Engineer: What surface does this antibody cover on its target, a Peptidase A2 domain-containing protein from Alphaproteobacteria? These are the sequences I have; the target's may be only one domain of the protein.
Target: MRALTVLFAIVLSGCASQVLNSYVGKPVTEAMLDYGAPSNVIDLEDGRRAYQWTIHDTGTVAVPTTSTATVYGAGGTATAFGQSTSYVPYSETCVYTLTASQQGKAWIVDGFRKPRLACE
Starting heavy and light chains: VH: QVQLLQGGAGLLKPSETLSLTCAVYGGSFKIDKLSWIRQPPGKGLEWIGEINGNGNTYYNPSLESRISISVDTSKNQVFLRVRFVTAADTAVYFCSGDFFSSDTGLQQDIWGQGTMVTVSS VL: DIVMTQSPLSLPVTPGEPASISCRSSQSLLNSIGLNLLVWYLQKPGQAPHLLIYLGSSRDSGVPGRFSGSGSGTDFTLKISRVEVEDVGVYYCMQDLKKPHTFGQGTKLEIK

The predicted pose of the binder on its target:
Amino acid sequence: MRALTVLFAIVLSGCASQVLNSYVGKPVTEAMLDYGAPSNVIDLEDGRRAYQWTIHDTGTVAVPTTSTATVYGAGGTATAFGQSTSYVPYSETCVYTLTASQQGKAWIVDGFRKPRLACE
Amino acid sequence: QVQLLQGGAGLLKPSETLSLTCAVYGGSFKIDKLSWIRQPPGKGLEWIGEINGNGNTYYNPSLESRISISVDTSKNQVFLRVRFVTAADTAVYFCSGDFFSSDTGLQQDIWGQGTMVTVSS
Amino acid sequence: DIVMTQSPLSLPVTPGEPASISCRSSQSLLNSIGLNLLVWYLQKPGQAPHLLIYLGSSRDSGVPGRFSGSGSGTDFTLKISRVEVEDVGVYYCMQDLKKPHTFGQGTKLEIK
């Protein structure tokens, strides 16, 4: 009896993209109240403004590691298998971007850039 | 913190040119807009013109033929000129600006202290 | 030009009591993305005006929570939940939608 295995290709907006999108239509000051002063502010040629927050994310991730060894004896050779956990460091620089246009006294978020998948 | 300091002549004769300055100082900032607003003694506020961050000027049609607003970016100063003044131009003149402060990351609405301008008869 | 009409023009209040100021525009102040481009200023005696409320209901930084703005389109209200002595002055609404930008006549808030 075959088990039906269906792999869904899930197209998801990541958690960071959902947070960034939640600011669309709001004053950019809402994001500044939540996350502090932007790391960088760029005036765009079309009159919009880009606000960027840079976060350096570091840590480790556990990776299963399989090892083999050849064992020599009187009857010949055998293969031994071992399994361990390796801790692999990672270091990511993540840039989160909101774009805004000026509406009266406020800059109103009108979009965002999707961050890299590792930053979601 | 961004601040506005006003300067210029306060007493004029009819037909003279009013010249006022608005100096912008205090930290790192971008000027998104600077406006001139006047208030005749005991009366309300009247917007008379503005200059935006890209240098475009807009004037109240009631003064359009007599007013100019300009900027000296080397000194962070904005200027107001009103030609051919009359007694009707007697007012306190304010500069007011919308600023982005790089130091705080915040938008700010800041007003100068006002300059009393009297046009004698 | 968009005409801005405030009421009342004079508002005597007792400290600790609420106050309410109305502002009406001759045209809708909604922009193309549904924002109300209406501003409230307070001019304390002998001072320049300072911003209280923008976009009809958003408080400027440092403005006490007792101030609130409401309304949409052509009808706007500034409320002070409990008036304090420091709140005396003239309150102006201003439309920020079309040039020339125009102010209401002002509402003088006084302690009675």
């Amino acid at each position: 009896m075959r088990a039906l295995t269906v792999l869904f290709a899930i197209v998801l907006s990541g958690c960071a993209s959902q947070v960034l999108n939640s600011y669309v239509g709001k004053p950019v000051t809402e994001a500044m109240l939540d996350y502090g002063a932007p790391s960088n502010v760029i005036d765009l040629e079309d009159g919009r403004r880009a606000y960027q927050w840079t976060i350096h994310d570091t840590g480790t991730v556990a990776v299963p590691t399989t090892s083999t060894a050849t064992v020599y004896g009187a009857g010949g050779t055998a293969t031994a298998f071992g399994q361990s956990t390796s801790y692999v460091p990672y270091s990511e620089t993540c840039v989160y971007t909101l774009t805004a246009s000026q509406q009266g006294k406020a800059w109103i978020v009108d979009g965002f850039r999707k961050p890299r998948l590792a930053c979601e | 913190q961004v601040q506005l300091l006003q300067g210029g002549a306060g007493l004029l004769k009819p037909s003279e040119t009013l010249s006022l300055t608005c100096a912008v100082y205090g930290g790192s900032f971008k000027i998104d807009k600077l406006s001139w607003i006047r208030q005749p003694p005991g009366k309300g506020l009247e917007w008379i013109g503005e200059i935006n961050g890209n240098g475009n000027t807009y004037y109240n049609p009631s003064l359009e033929s007599r007013i100019s607003i300009s900027v000296d970016t080397s000194k962070n100063q904005v200027f107001l000129r009103v030609r051919f003044v009359t007694a009707a131009d007697t007012a306190v003149y304010f500069c007011s600006g919308d600023f982005f402060s790089s130091d705080t990351g915040l938008q700010q609405d800041i007003w100068g202290q006002g300059t009393m301008v009297t046009v004698s008869s | 030009d968009i005409v801005m009409t405030q009421s009342p023009l004079s508002l005597p209040v007792t400290p600790g009591e609420p106050a309410s100021i109305s502002c009406r525009s001759s045209q809708s102040l909604l922009n193309s993305i549904g924002l109300n481009l209406l501003v409230w200023y307070l001019q304390k005696p002998g001072q320049a005006p300072h911003l209280l409320i923008y976009l009809g209901s958003s408080r400027d930084s440092g403005v006490p929570g007792r101030f609130s703005g409401s309304g949409s389109g052509t009808d706007f209200t500034l409320k002070i939940s409990r008036v304090e002595v420091e709140d005396v002055g003239v309150y102006y609404c201003m439309q920020d939608l079309k040039k020339p930008h125009t102010f209401g006549q002002g509402t003088k808030l006084e302690i009675k």

Analyst: It covers a patch built mostly from strands, with a helix and loops at its edges. The target offers positive charge at R49 and K105, negative charge at D43, and nonpolar or aromatic surface at M32, V41, A106, W107 and I108. Each chain is numbered straight along its sequence.

In the starting design, heavy-chain K30 pairs with target D43, and heavy-chain D32 pairs with R49 and hydrogen-bonds to W107. Heavy-chain D98 and D109 both form salt bridges with K105, while F100 rests on V41. The light chain covers the neighboring stretch: N31 hydrogen-bonds to Q103, L35 lies against Q103 and I108, and Y41, V39 and Y54 gather around K105. The structures and the rankings here all come from computation; nobody has measured binding.

Engineer: Start with heavy-chain Q107T, in CDR-H3. What does the old side chain do, and what follows?

Analyst: Q107 packs against the target's W107. With threonine there, predicted affinity increases, and this variant becomes the current lead. T107 only grazes W107, but elsewhere in the loop heavy-chain F100 now also contacts R49, and heavy-chain L106 reaches M32. A plausible reading is that the smaller side chain lets the loop settle more closely on the target.

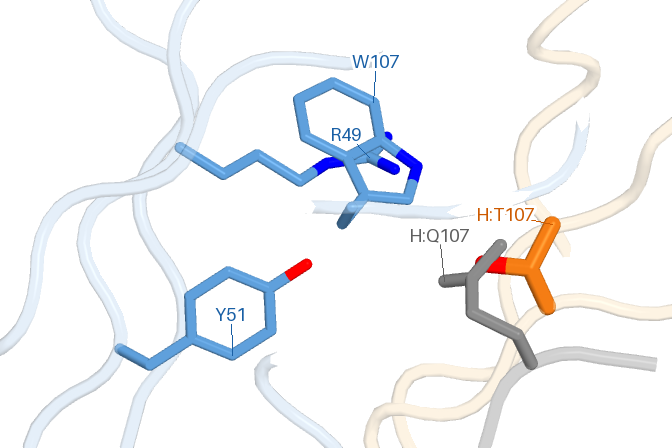
Heavy-chain Q107T, with the old side chain in gray, the new one in orange and target residues R49, Y51 and W107 in blue. Here and below, any dashes link polar atoms that lie close in one sampled model; a bond that most other predictions lack is treated as absent in the text.

Engineer: Next, a pair: heavy-chain T104S in CDR-H3 and light-chain L55Y in CDR-L2. What do those positions touch?

Analyst: Heavy-chain T104 lightly touches M32, A37 and P38, and light-chain L55 packs on A106. Predicted affinity decreases sharply, so the current lead stays. The model no longer places either new residue reliably against the target. Tyrosine is much bulkier than leucine and may not fit beside A106, but the pair doesn't show which replacement does the harm.

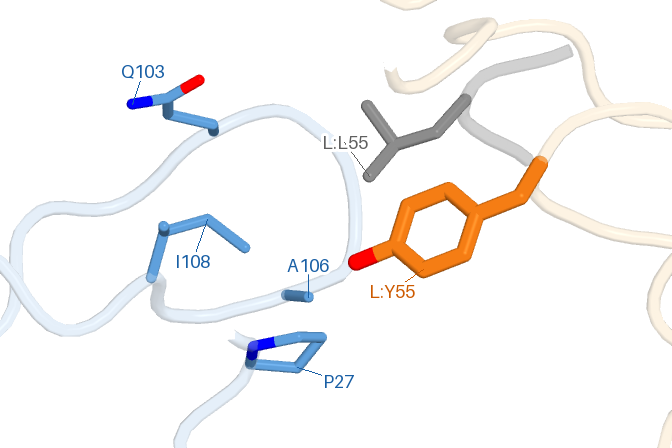
Light-chain L55Y beside target residues P27, Q103, A106 and I108.

Engineer: Now four together: heavy-chain F100L and S101D in CDR-H3, light-chain I33K in CDR-L1 and light-chain K98Q in CDR-L3.

Analyst: F100 lies on V41 and R49, and I33 packs on Q103. S101 and K98 have no lasting contact with the target. For this variant, predicted affinity increases, and all four replacements carry forward in the new current lead. L100 keeps both of its predecessor's contacts, probably because it is still nonpolar, while K33 merely brushes S101 and Q103. D101 and Q98 remain without steady contacts, and the gain can't be assigned to any one of the four.

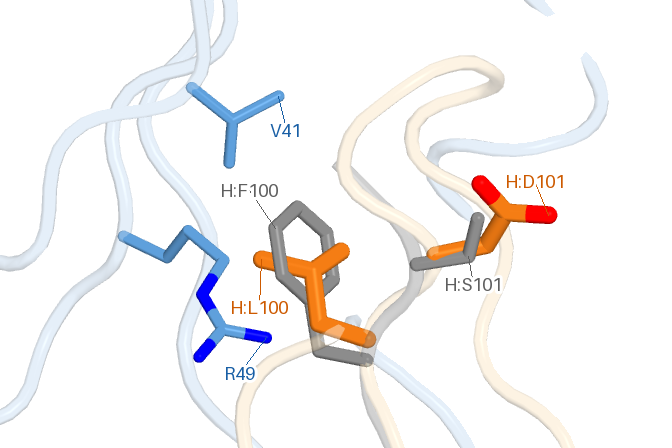
Heavy-chain F100L and S101D near target residues V41 and R49.

Engineer: Another four: heavy-chain G105F and T107Y, with light-chain L37T and Y54D. What is at stake?

Analyst: Heavy-chain G105 sits close to M32, P38, V41 and Y51 without pressing on them, and T107 skims R49 and W107. Light-chain L37, in CDR-L1, lightly meets Q103 and G104, and Y54, a framework residue, packs on K105 and A106. Here predicted affinity falls far below that of the current lead, which is kept. None of the four new residues has a dependable position. Two large aromatic rings in a closely fitted loop could be enough to disturb it, though the light-chain changes may contribute just as much.

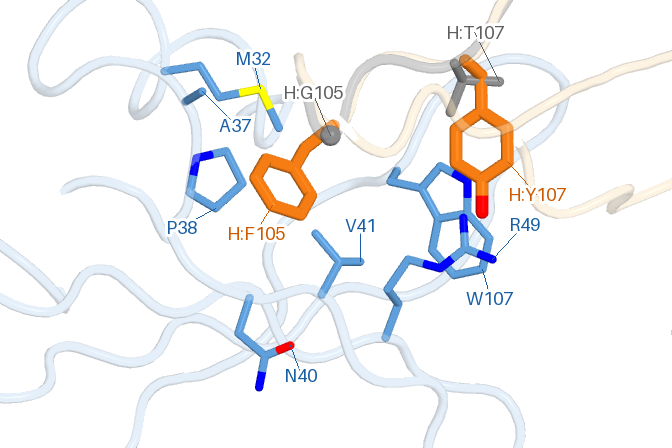
Heavy-chain G105F and T107Y, laid onto the earlier design's pose, with target residues M32, A37, P38, N40, V41, R49 and W107.

Engineer: What about a single replacement in CDR-H1, heavy-chain F29Y?

Analyst: F29 makes no steady contact with the target. Predicted affinity is essentially unchanged, and the current lead stays. Y29 makes no steady contact either, which fits the flat result: the two side chains differ by one hydroxyl group, away from the target.

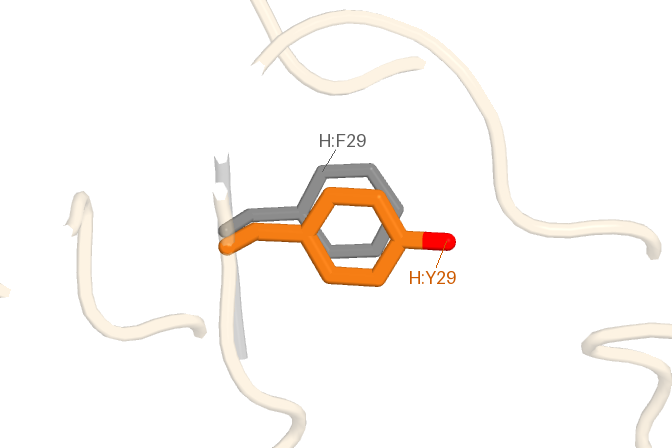
Heavy-chain F29Y, with no target residue close enough to be drawn.

Engineer: Then heavy-chain D32R and L106F, combined with light-chain N31F and D96N.

Analyst: Heavy-chain D32 forms a salt bridge with R49, although it also sits near the like-charged D43. L106 packs on M32, light-chain N31 hydrogen-bonds to Q103, and D96, in CDR-L3, brushes G104 and K105. The result is a steep decrease in predicted affinity, and the current lead stands. The modelled interface loses its definition at all four positions. D32R would put a positive charge near the positive R49, a likely contributor, but the other three replacements can't be cleared.

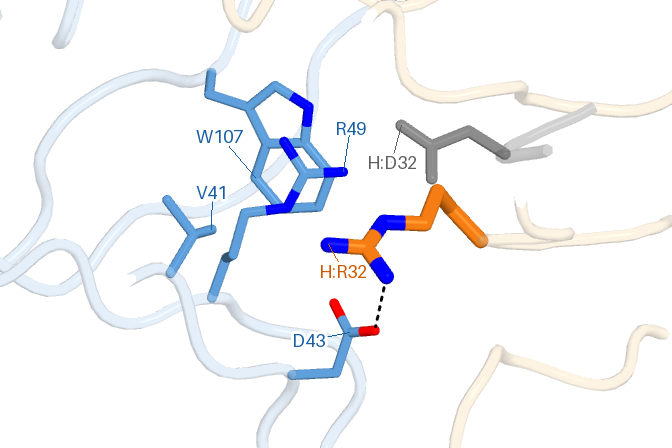
Heavy-chain D32R near target residues V41, D43, R49 and W107.

Engineer: Light-chain L55 comes up again, this time alone, as L55I.

Analyst: L55 packs on A106 in the current lead. Swapping in isoleucine leaves predicted affinity about where it was, so the lead is retained. I55 still packs on A106. Around it, light-chain L37 now packs on G104 and L51 on K105, while Y41 gives up its hydrogen bond to K105. Leucine and isoleucine are alike in size and polarity, which probably explains the even result.

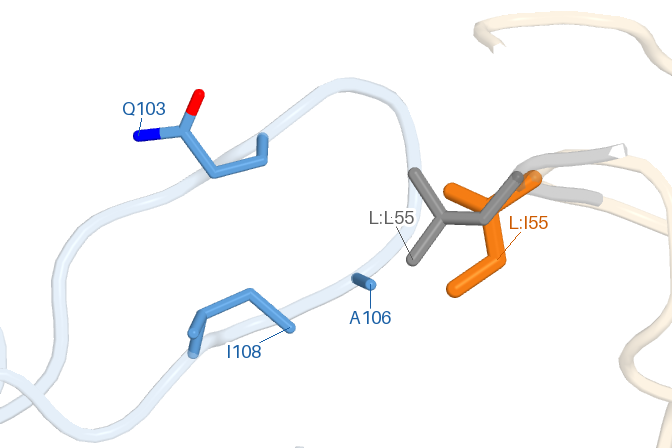
Light-chain L55I beside target residues Q103, A106 and I108.

Engineer: And light-chain L37K, also alone?

Analyst: L37 makes only light contact with Q103 and G104. Even so, predicted affinity decreases sharply, and the current lead remains. K37 has no trustworthy placement. The likely problem is a charged side chain replacing a nonpolar one, close to the target's own positive K105.

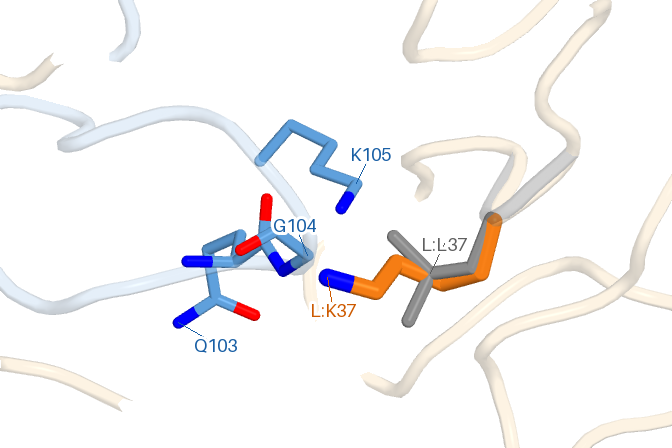
Light-chain L37K, laid onto the earlier design's pose, with target residues Q103, G104 and K105.

Engineer: Consider two tryptophans in the heavy chain, D32W and D98W.

Analyst: Those aspartates hold salt bridges, D32 with R49 and D98 with K105. Without them, predicted affinity drops a long way, and the current lead is unchanged. Neither tryptophan settles into a reliable position. The variant removes two negative charges that face positive target residues, which probably costs it, but it doesn't separate one loss from the other.

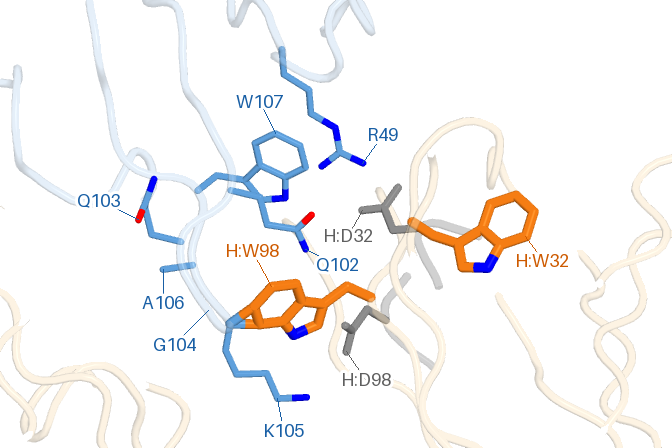
Heavy-chain D32W and D98W near target residues R49, Q102, Q103, G104, K105, A106 and W107.

Engineer: Back to heavy-chain G105, now as G105M, together with light-chain L55M.

Analyst: G105 lies near M32, P38, V41 and Y51 with only slight contact, and L55 packs on A106. This is another large decrease in predicted affinity, and the current lead holds. Yet the new residues do find contacts: M105 packs on P38 and V41, and M55 on A106 and I108. Meanwhile heavy-chain L100 loses its packing on R49. Bulk at position 105 may be pushing the loop out of place, though L55M is a possible cause too.

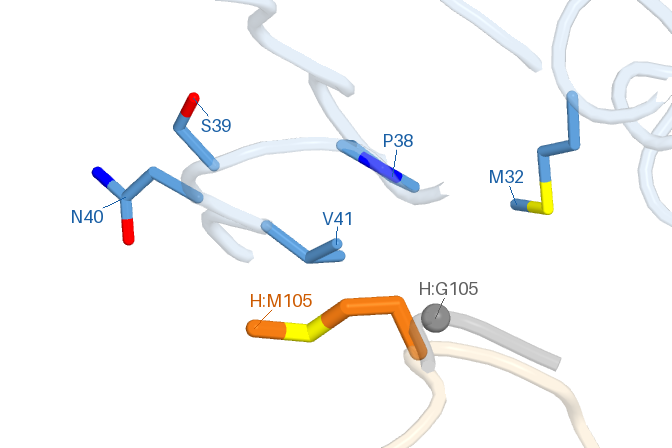
Heavy-chain G105M near target residues M32, P38, S39, N40 and V41.

Engineer: Four more at once: heavy-chain D32T, G105Y and D109N, plus light-chain D96R.

Analyst: D32 and D109 supply salt bridges to R49 and K105, G105 lies close against the target, and light-chain D96 grazes G104 and K105. Predicted affinity decreases by a wide margin, leaving the current lead in place. No new residue is placed with confidence. Three negative charges disappear from a surface containing R49 and K105, a probable handicap, while the bulk of Y105 can't be judged separately.

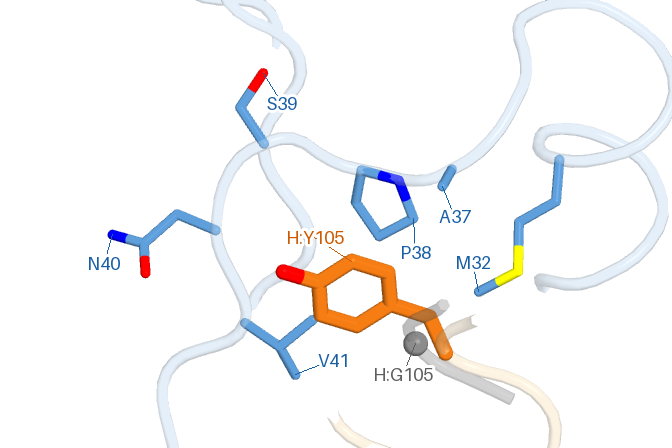
Heavy-chain G105Y, laid onto the earlier design's pose, with target residues M32, A37, P38, S39, N40 and V41.

Engineer: Can heavy-chain G105L, by itself, settle what happens at that position?

Analyst: It is the cleanest test, since only the glycine and its slight contacts are altered. Predicted affinity decreases sharply, and the current lead stays. L105 packs on P38, N40 and V41, but heavy-chain L100 again loses R49. So added contact doesn't rescue the variant; the likely reason is that a side chain here takes up space the loop needs.

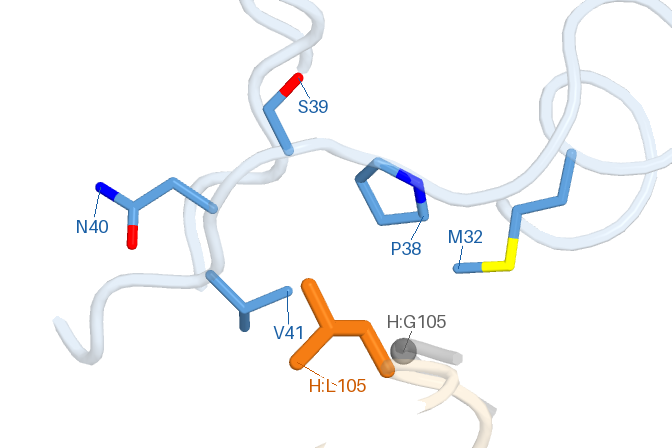
Heavy-chain G105L near target residues M32, P38, S39, N40 and V41.

Engineer: Now heavy-chain S102L with L106K, both in CDR-H3.

Analyst: S102 has no steady contact with the target, whereas L106 packs on M32. With both replacements, predicted affinity increases, and the pair carries forward as the current lead. K106 still packs on M32, plausibly through the long nonpolar part of its side chain. L102 gains no steady contact. The listed contacts don't explain the improvement, and the pair leaves the credit undivided.

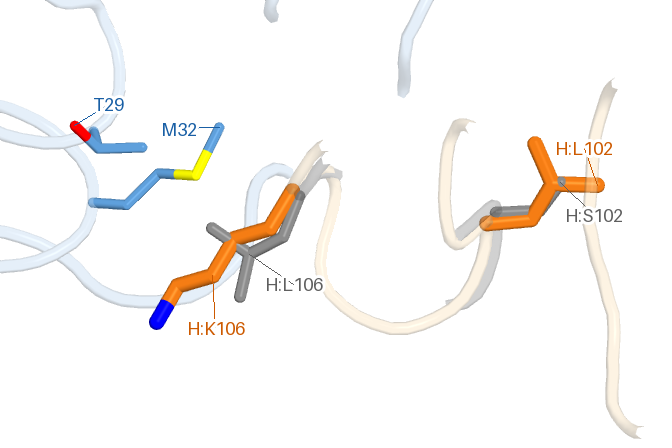
Heavy-chain S102L and L106K near target residues T29 and M32.

Engineer: How about heavy-chain G53S, in CDR-H2?

Analyst: G53 lacks any steady contact with the target. The replacement makes no real difference to predicted affinity, so the current lead is kept. S53 stays clear of the target as well, and a small polar side chain there probably has little to act on.

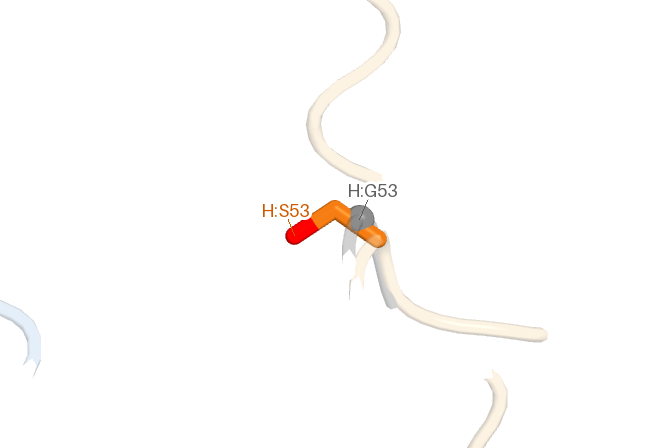
Heavy-chain G53S, with no target residue close enough to be drawn.

Engineer: Light-chain Y54 returns alone, as Y54E. Could an acid do well beside K105?

Analyst: Y54 packs on both K105 and A106. With glutamate, predicted affinity decreases, clearly though not as steeply as in the sharpest falls, and the current lead stays. E54 only skims those two residues, even though light-chain L51 now packs on K105. Opposite charge apparently doesn't make up for the lost aromatic surface.

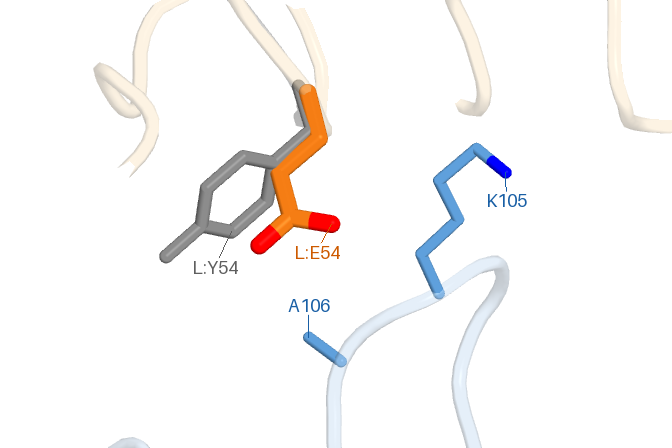
Light-chain Y54E beside target residues K105 and A106.

Engineer: Finally for this stretch of CDR-H3, heavy-chain L100A, joined by light-chain V39I.

Analyst: L100 packs on V41 and R49, and V39 on K105. Predicted affinity decreases sharply, and the current lead stands. A100 barely reaches R49 and loses V41, while I39 still packs on K105. Heavy-chain K106 also lets go of M32, and light-chain Y41 loses its hydrogen bond to K105. Alanine is probably too small to cover the nonpolar surface, though V39I can't be excluded.

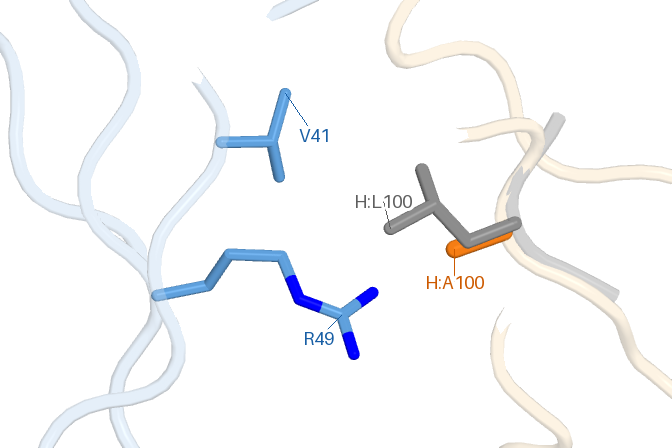
Heavy-chain L100A near target residues V41 and R49.

Engineer: Which design is best overall, then?

Analyst: The one carrying heavy-chain Q107T, F100L, S101D, S102L and L106K with light-chain I33K and K98Q. Its predicted affinity is far higher than the starting design's, though the modelled interface earns only moderate confidence.
Final heavy and light chains: VH: QVQLLQGGAGLLKPSETLSLTCAVYGGSFKIDKLSWIRQPPGKGLEWIGEINGNGNTYYNPSLESRISISVDTSKNQVFLRVRFVTAADTAVYFCSGDFLDLDTGKTQDIWGQGTMVTVSS VL: DIVMTQSPLSLPVTPGEPASISCRSSQSLLNSKGLNLLVWYLQKPGQAPHLLIYLGSSRDSGVPGRFSGSGSGTDFTLKISRVEVEDVGVYYCMQDLQKPHTFGQGTKLEIK

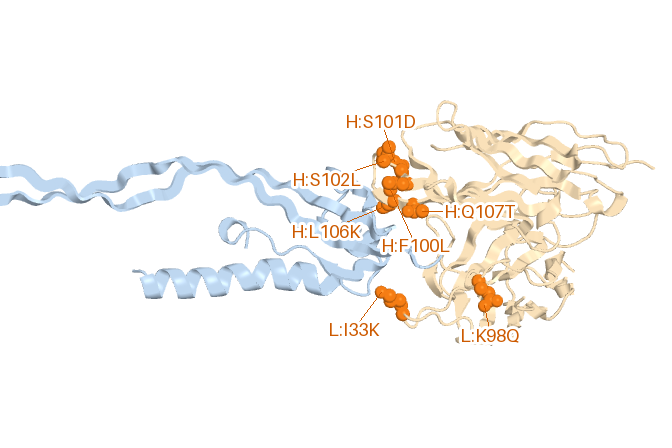
The whole final complex, with the target in pale blue, the binder in pale orange and the side chains that differ from the start as orange spheres.

Engineer: What does this target want from a binder?

Analyst: The predictions favor negative charge facing R49 and K105. Heavy-chain D32, D98 and D109 provide it, and every variant that removes any of them falls sharply, though always alongside other replacements. Heavy-chain 100 favors a nonpolar side chain large enough to cover V41 and R49: leucine serves, while alanine appears in a variant that fails.

The clearest warnings come from single replacements. Heavy-chain 105 should stay glycine, since leucine alone is costly and every larger residue tried there accompanies a steep drop. Light-chain 37 should stay nonpolar, because lysine alone is damaging. Light-chain 54 favors tyrosine over an acid, even next to K105. Light-chain 55 accepts leucine or isoleucine against A106, with larger choices doubtful because they were tried only in combination.

At heavy-chain 107, small threonine is favored over glutamine. Heavy-chain 106 can carry lysine against M32, at least together with S102L. Heavy-chain 29 and 53, away from the target, offer little leverage. More contact is not automatically better here: the predictions favor a closely fitting CDR-H3 with well-placed charge over added bulk.